# Lecture Notes: Building a Helical Interface on a DUF2867 Domain

Target, a DUF2867 domain-containing protein from Zoogloea sp.: MKKPIPPSSLLIPAMPAGAWQHSCRLPLPVGEHSIDCVVDAFFAASPPWLKALVALRDKLVGPFGLRRMAGAASGVFRPIARSRREVVLGEDDSHLDFRTSLLILAEPDGKHLVVSTWVRPHNALGRGYLALVGPLHRMIAPVIARAIVRRLAAGARDA

Starting design, a 79-residue minibinder: NKKLKKFLKIFLIFFILKLIFFYEYGEESGYDLEEFEEDMEDQFDVLDALGSPEARRLKRFMERFFRYFRRFYRRRRRR

Predicted complex (target, then binder):
């Protein structure tokens, strides 16, 4: 079943009613984890095939005015908000807005990495894009989350 | 026109990628076949909205291919 975005997430106050959303959680390895390390792992964890998918997406949407700002920020994400345990990244454009959160959430069985996203389309092109990519996002997000956790586990052996 | 042809080619690539990823990651992502079928219908609606003969031909191909995929997926999962 679909997990909700945690109520404590910085995503919640600005999330539009009825927005497309997805969330997944993975246990974090035992030890201290800073949100800065999680963010660094997120940007480092991109597999080569994900970069190819983003390039393909840019080719699809470029003629329709959905474009990435080349060279202005790392990838398609810019920082929106942060706390000690969460960073929100995202972009707005004329066809859709999106936000992704990386959150360290304390739960009774231990700490978890929670990766959450919402998307708000503005028009038919945004809705079409979301129909195309949304199912891929639901399947890729856990893969990325596992890669982040793997990198954090490798870094944690240093002390 | 060239723009439409390129769009439909990329659209088909994303359709195939969704099938591959669902086959490999669907269950562990918590995404069952019924939910996947529902989400795939949104993409057929995009082709319907285009209305061109090329989009209609692509939609028919994708629908046939998806029926084969569903049968293949169900057979594997019964094991």
């Amino acid at each position: 079943m679909k997990k909700p975005i945690p109520p404590s997430s910085l995503l919640i106050p600005a999330m539009p009613a009825g927005a497309w959303q997805h969330s997944c959680r993975l246990p974090l390895p035992v030890g201290e984890h800073s949100i800065d390390c999680v963010v660094d792992a997120f940007f480092a964890a991109s597999p080569p095939w994900l970069k190819a998918l983003v390039a393909l997406r840019d080719k699809l949407v470029g003629p329709f005015g959905l474009r990435r700002m080349a060279g202005a920020a790392s990838g398609v994400f810019r920082p929106i908000a942060r706390s000690r345990r969460e960073v929100v990244l995202g972009e707005d454009d004329s066809h859709l807005d999106f936000r992704t959160s990386l959150l360290i959430l304390a739960e009774p069985d231990g700490k978890h990495l929670v990766v959450s996203t919402w998307v708000r389309p503005h028009n038919a092109l945004g809705r079409g894009y979301l129909a195309l990519v949304g199912p891929l996002h639901r399947m890729i997000a856990p893969v990325i989350a596992r890669a982040i956790v793997r990198r954090l586990a490798a870094g944690a052996r240093d002390a | 026109n060239k723009k439409l042809k390129k769009f439909l080619k990329i659209f088909l690539i994303f359709f195939i990628l969704k099938l591959i990823f669902f086959y490999e990651y669907g269950e562990e992502s918590g995404y069952d076949l019924e939910e996947f079928e529902e989400d795939m219908e949104d993409q057929f609606d995009v082709l319907d909205a285009l209305g061109s003969p090329e989009a209609r031909r692509l939609k028919r191909f994708m629908e046939r291919f998806f029926r084969y995929f569903r049968r293949f997926y169900r057979r594997r999962r019964r094991r």

Every structure and every outcome below was computed by a model; none was measured in an experiment.

## Helix 1 and the target's hydrophobic helices

The first variant carried one substitution, S29A, near the end of the binder's helix 1. The modelled interface was essentially unchanged, so the starting design remained the incumbent. Serine had made only glancing contact with the target's R138, M139 and P142, and alanine did the same. Losing the hydroxyl probably mattered little because it had no clear partner there.

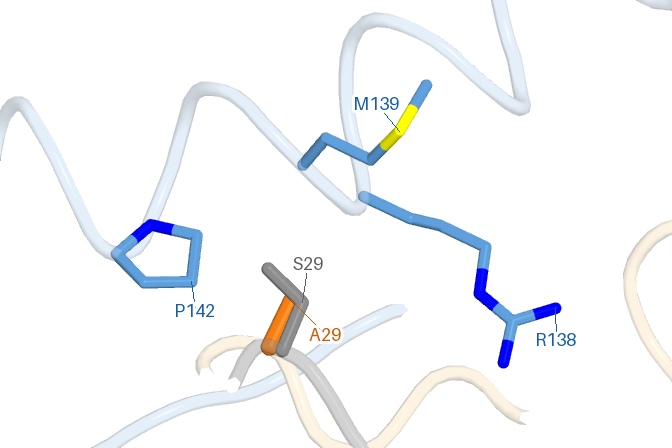
S29A beside the target's R138, M139 and P142, with the old side chain in gray, the new one in orange and the target's residues in blue. These views use one predicted model apiece and draw its polar contacts as dashes; a bond that most other predictions lack is treated as absent in the text.

The second variant combined I10T in helix 1, D32P in the loop after it and E63K in helix 3. It was predicted to strengthen binding and became the incumbent. The contacts do not readily explain why. T10 kept the target's L60 but gave up L56 and K59, P32 only grazed M1, and residue 63 touched nothing before or after. Elsewhere, the binder's F36 now packed against P135. The three substitutions cannot be ranked against one another.

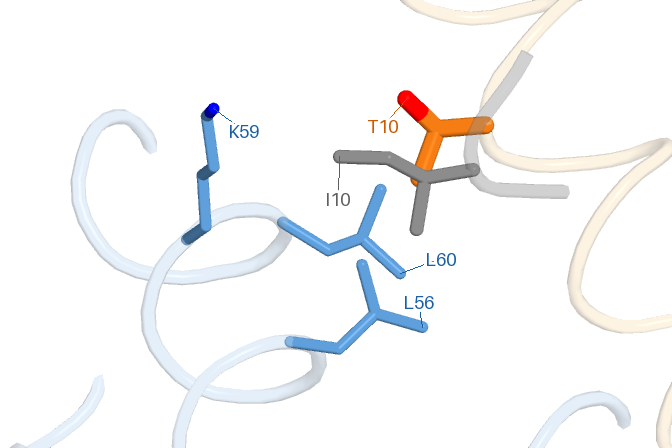
I10T beside the target's L56, K59 and L60.

Next came F21M/S29A, both in helix 1. Predicted binding stayed about level, and the incumbent was kept. F21 had lain against the target's W49, L136, M139 and I140, while M21 held only L136 and M139. At position 29, a side-chain hydrogen bond to the backbone of M139 disappeared. The binder's L17 gained contact with L136, which may have offset part of the loss. Methionine is also hydrophobic, so it could plausibly stand in for some of the phenylalanine's contact.

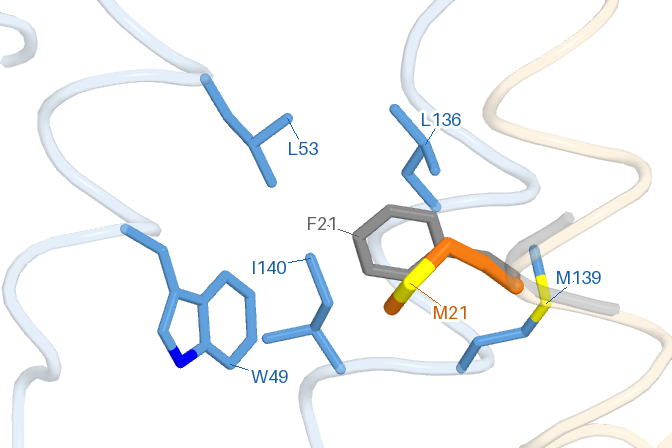
F21M beside the target's W49, L53, L136, M139 and I140.

The fourth variant, F7I/K18S, changed two more helix 1 positions. The modelled interface improved, and this design became the incumbent. On paper, both sites lost contacts: I7 no longer held the target's L60 and F64, and S18 merely brushed residues where K18 had packed and hydrogen-bonded to the backbone of A131 and L132. Helix 2 gained instead, with M40 on P135 and Q43 packing on A131 and hydrogen-bonding to its backbone. The smaller serine may have made room for this, but the pair was never separated.

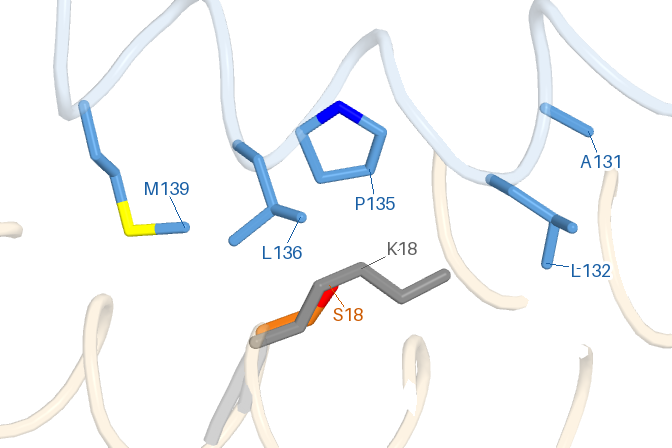
K18S beside the target's A131, L132, P135, L136 and M139.

## Helix 2 charges and the core of the contact

D39S replaced an acidic residue in the binder's helix 2. It was predicted to weaken binding, so the incumbent stood. D39 had formed a salt bridge with the target's R138, whereas S39 packed on P135. The binder's E35 picked up a salt bridge with R138, yet that did not rescue the prediction. The likely reason is charge: serine is neutral and cannot pair with arginine as aspartate does.

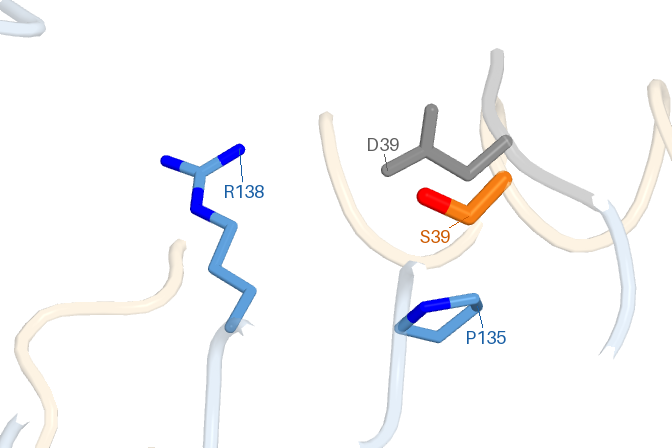
D39S beside the target's P135 and R138.

F22Y/Y25V/S29A altered three positions in the second half of helix 1. The variant was predicted to improve binding and became the incumbent. Y22 kept its packing on the target's M139, V25 held V143 and added M139, and A29 packed on M139 and P142 in place of serine's hydrogen bond. E35 now reached R138, though E28 lost R146. More hydrophobic contact around M139 may have helped, but credit cannot be assigned within the trio.

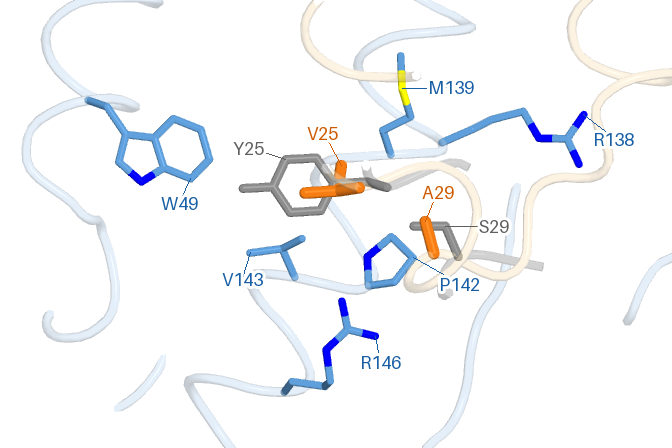
S29A and Y25V beside the target's W49, R138, M139, P142, V143 and R146.

L17F/D39S/D42E spanned both helices. The modelled interface deteriorated sharply, and the incumbent was retained. F17 packed on the target's L53, where L17 had made only light contacts. S39 again traded the salt bridge with R138 for packing on P135, and residue 42 barely met A131 in either form. Loss of the charge at 39 fits the earlier result for D39S, but these contacts do not explain why the drop was so large.

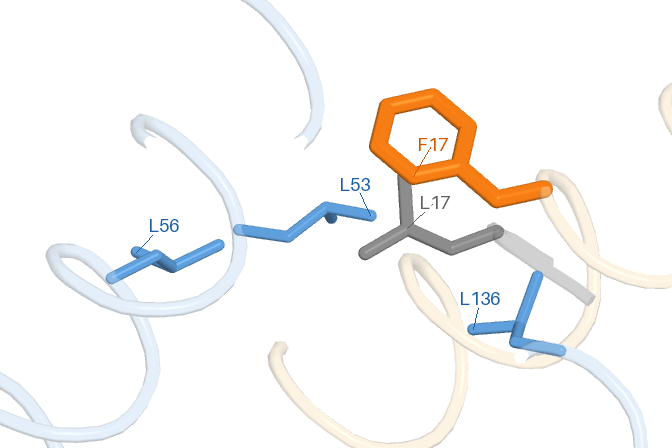
L17F beside the target's L53, L56 and L136.

V46N changed a single helix 2 residue. It was predicted to weaken binding severely, leaving the incumbent in place. V46 had packed on the target's G128; with asparagine, the model could not settle on a reliable arrangement, so no new contacts can be read. A polar amide is probably a poor replacement for a nonpolar side chain at this spot.

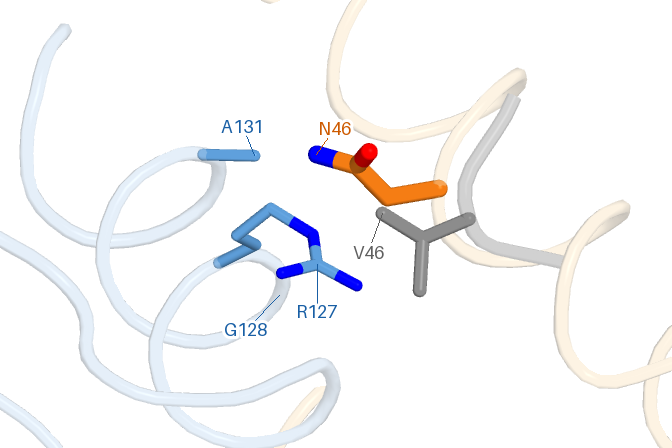
V46N beside the target's R127, G128 and A131.

F11S/F14M/Y22R struck three aromatic residues along helix 1. Predicted binding was badly impaired, and the incumbent was unchanged. F11 had packed on the target's L132, F14 on R57, L60, L132, V133 and L136, and Y22 on M139. The variant's placement was too uncertain to show what replaced them. Losing so much aromatic surface from a largely hydrophobic patch is a reasonable explanation, though the three effects remain tangled.

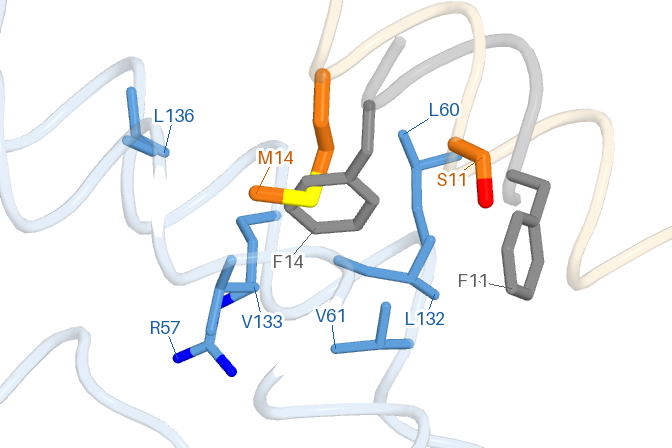
F14M and F11S beside the target's R57, L60, V61, L132, V133 and L136.

## Helix 2 across P135 and R138

E35Y put an aromatic side chain near the start of helix 2. The substitution was predicted to impair binding, and the incumbent held. E35 had formed a salt bridge with the target's R138. Y35 turned to M1 and K2, packing on both and hydrogen-bonding through its side chain to their backbone. These new contacts apparently did not repay the lost charge pairing, which neutral tyrosine cannot supply.

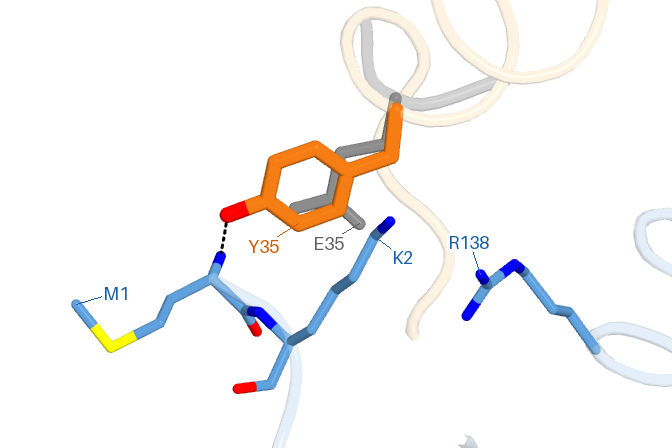
E35Y beside the target's M1, K2 and R138.

F36M tested the neighboring position. The modelled interface deteriorated, so the incumbent stayed. Both side chains packed on the target's P135, but the salt bridge between the binder's E35 and R138 was lost in the variant. The aromatic ring may suit the proline better than methionine's flexible chain does.

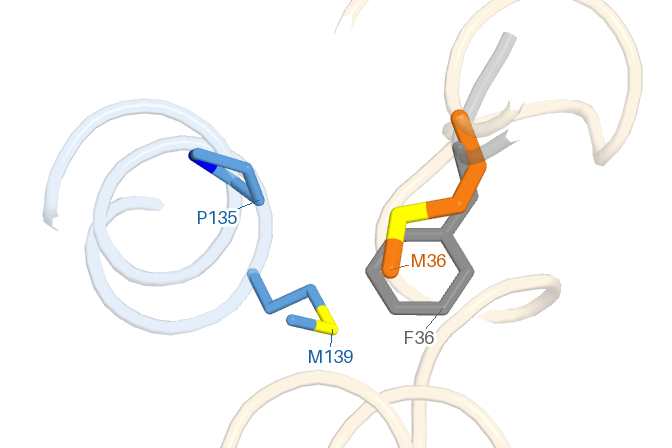
F36M beside the target's P135 and M139.

L17I/S18I/E35N joined two helix 1 positions to one in helix 2. Binding was predicted to be far weaker, and the incumbent remained. L17 and S18 had touched the target only lightly, at L53, L56, L132, P135, L136 and M139, while E35 had paired with R138. The new complex was not modelled with confidence. Asparagine's missing charge agrees with the E35Y result, but the two isoleucines may have contributed as well.

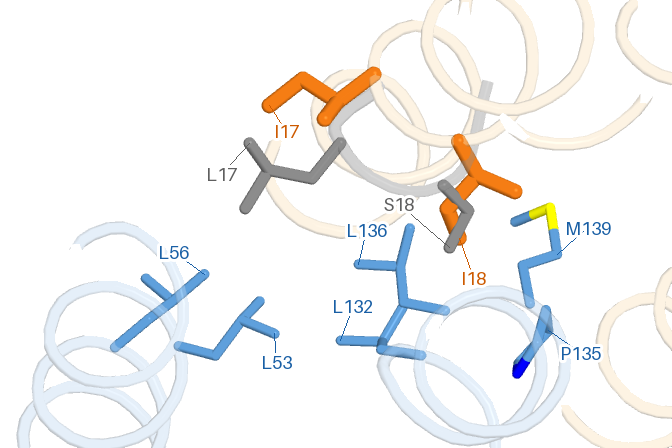
S18I and L17I beside the target's L53, L56, L132, P135, L136 and M139.

## Aromatic and polar contacts across both helices

F11Y/I13L/Y31S changed two helix 1 residues and one in the following loop. The modelled interface deteriorated greatly, and the incumbent was kept. F11 had packed on the target's L132, I13 on L60, and Y31 on P135, R138 and M139. No dependable pose came back for the variant. Y31S removed an aromatic surface that had met three target residues, a plausible but unisolated cause.

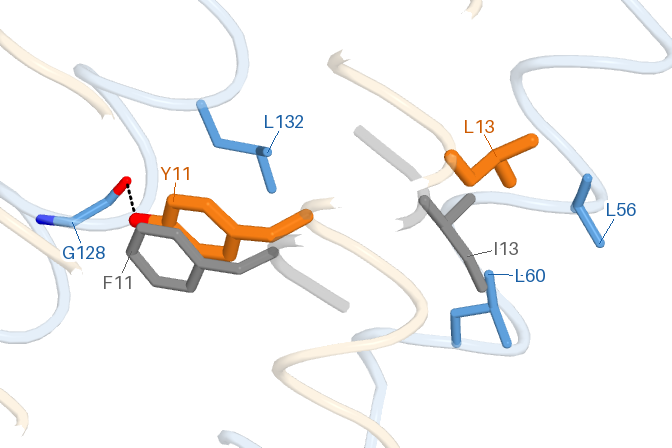
F11Y and I13L beside the target's L56, L60, G128 and L132.

F14W/D39P/Q43I placed one substitution in helix 1 and two in helix 2. It was predicted to weaken binding by a wide margin, and the incumbent stood. The binder also settled in a different pose. W14 packed on the target's L53 and L136, P39 on P135 and M139, and I43 on P135. Gone were the salt bridge from D39 to R138 and the hydrogen bond from Q43 to the backbone of A131. Neither proline nor isoleucine has a side chain able to restore those polar contacts.

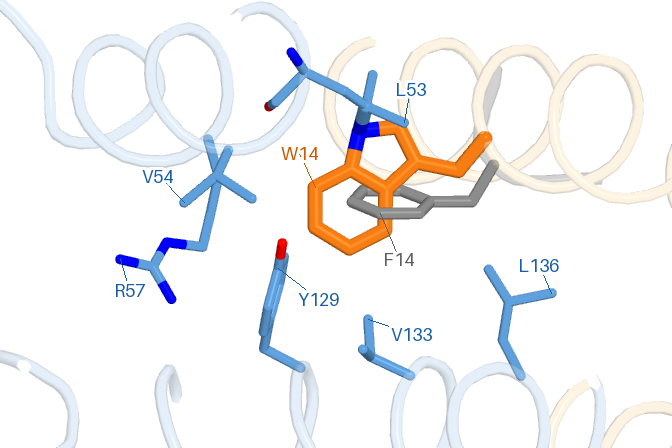
F14W beside the target's L53, V54, R57, Y129, V133 and L136, with the old binder laid onto the new pose.

Y22R/A29E/V46I followed, with two substitutions in helix 1 and one in helix 2. Predicted binding fell steeply, so the incumbent was unchanged. Y22 had packed on the target's M139, A29 on M139 and P142, and V46 on G128. The model gave no trustworthy replacement contacts. Charged groups at 22 and 29 probably suit these nonpolar neighbors poorly, although V46I cannot be excluded as a cause.

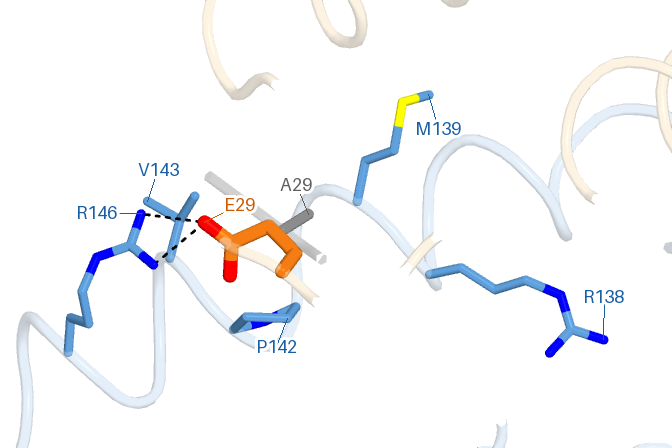
A29E beside the target's R138, M139, P142, V143 and R146.

S18N/Y22V/F36P again touched both helices. The variant was predicted to impair binding heavily, and the incumbent was retained. S18 had made slight contacts, Y22 had packed on the target's M139 and F36 on P135. The resulting pose was too doubtful to interpret. Proline within helix 2 may have disturbed the helix itself, since it lacks the backbone N–H that helices use, but the other two changes came with it.

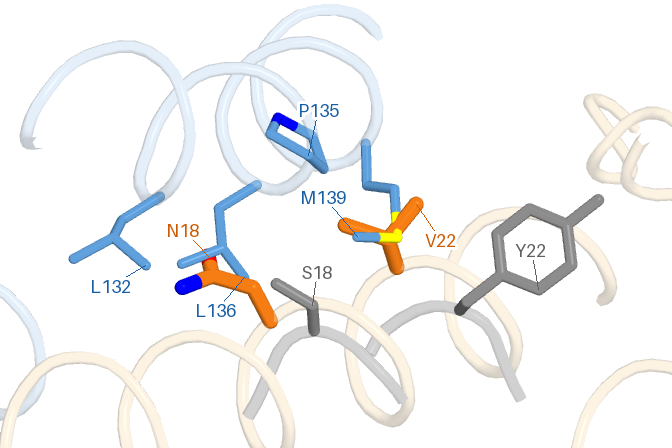
Y22V and S18N beside the target's L132, P135, L136 and M139, with the variant laid onto the earlier design's pose.

Y22H/F36Y/Q43E revisited three contact positions. The modelled interface deteriorated dramatically, and the incumbent remained. Y22 had packed on the target's M139, F36 on P135, and Q43 on A131 and L132, with a side-chain hydrogen bond to the backbone of A131. The predicted complex was again unreliable. Q43E introduced a negative charge where a neutral side chain had fitted, one possible reason among three substitutions.

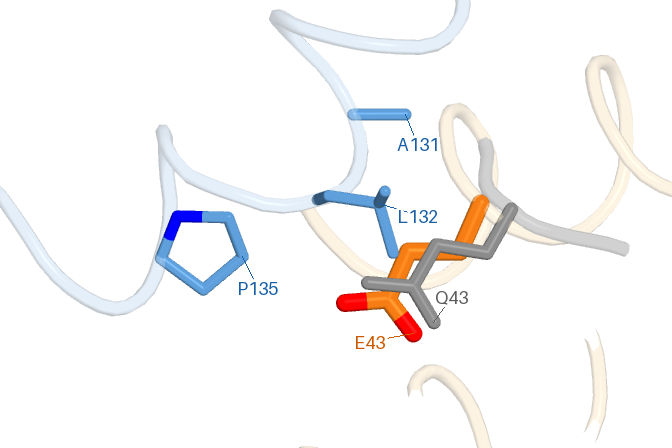
Q43E beside the target's A131, L132 and P135.

## Residue 25 between W49 and V143

V25F enlarged a side chain in helix 1. It was predicted to strengthen binding and became the incumbent. V25 had packed on the target's M139 and V143; F25 kept V143 and exchanged M139 for W49. The binder's E28 also regained both packing and a salt bridge with R146. The larger aromatic side chain probably offers more hydrophobic surface to this pocket.

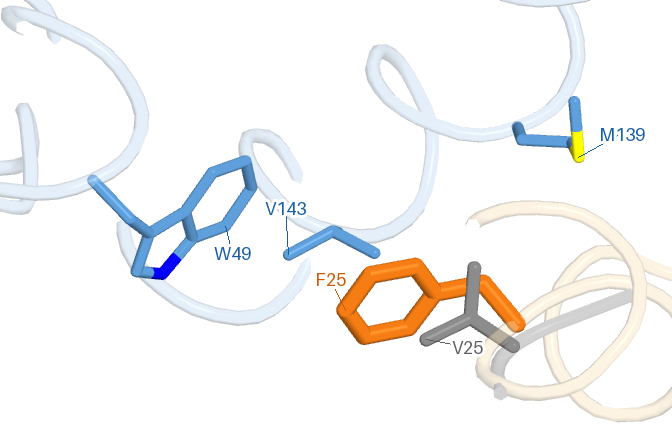
V25F beside the target's W49, M139 and V143.

This variant was the overall best, with a modelled interface far better than that of the starting design.

Final design: NKKLKKILKTFLIFFILSLIFYYEFGEEAGYPLEEFEEDMEDQFDVLDALGSPEARRLKRFMKRFFRYFRRFYRRRRRR

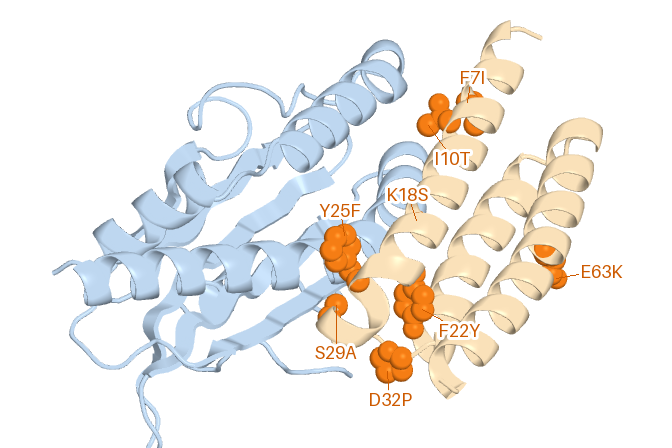
The whole final complex, with the target in pale blue, the binder in pale orange and the side chains that differ from the start as orange spheres.

## What this target wants from a binder

The predictions favor a hydrophobic, largely aromatic face on helix 1. F11, F14, F21, Y22 and F25 cover the target's W49, L60, L132, L136 and M139, among others. Position 25 has the clearest support, since phenylalanine beat valine on its own. Position 21 looked more tolerant, as methionine was neutral alongside S29A. Replacements at 11, 14 and 22 failed only in groups, so their individual costs are unknown. Position 29 accepts a small side chain, either serine or alanine.

Helix 2 needs acids facing R138. Single substitutions at both E35 and D39 were predicted to weaken binding, even when new contacts formed. E28, never varied, pairs with R146 in the final model.

Beside these charges, F36 is favored over methionine against P135, and V46 over asparagine near G128. Q43 appears useful at A131, though its replacements were tested only in company.

The main things to avoid are neutral side chains at 35 or 39 and a polar one at 46. Charged residues at 22 or 29 and proline within helix 2 are also doubtful choices, though the evidence there comes only from combined substitutions.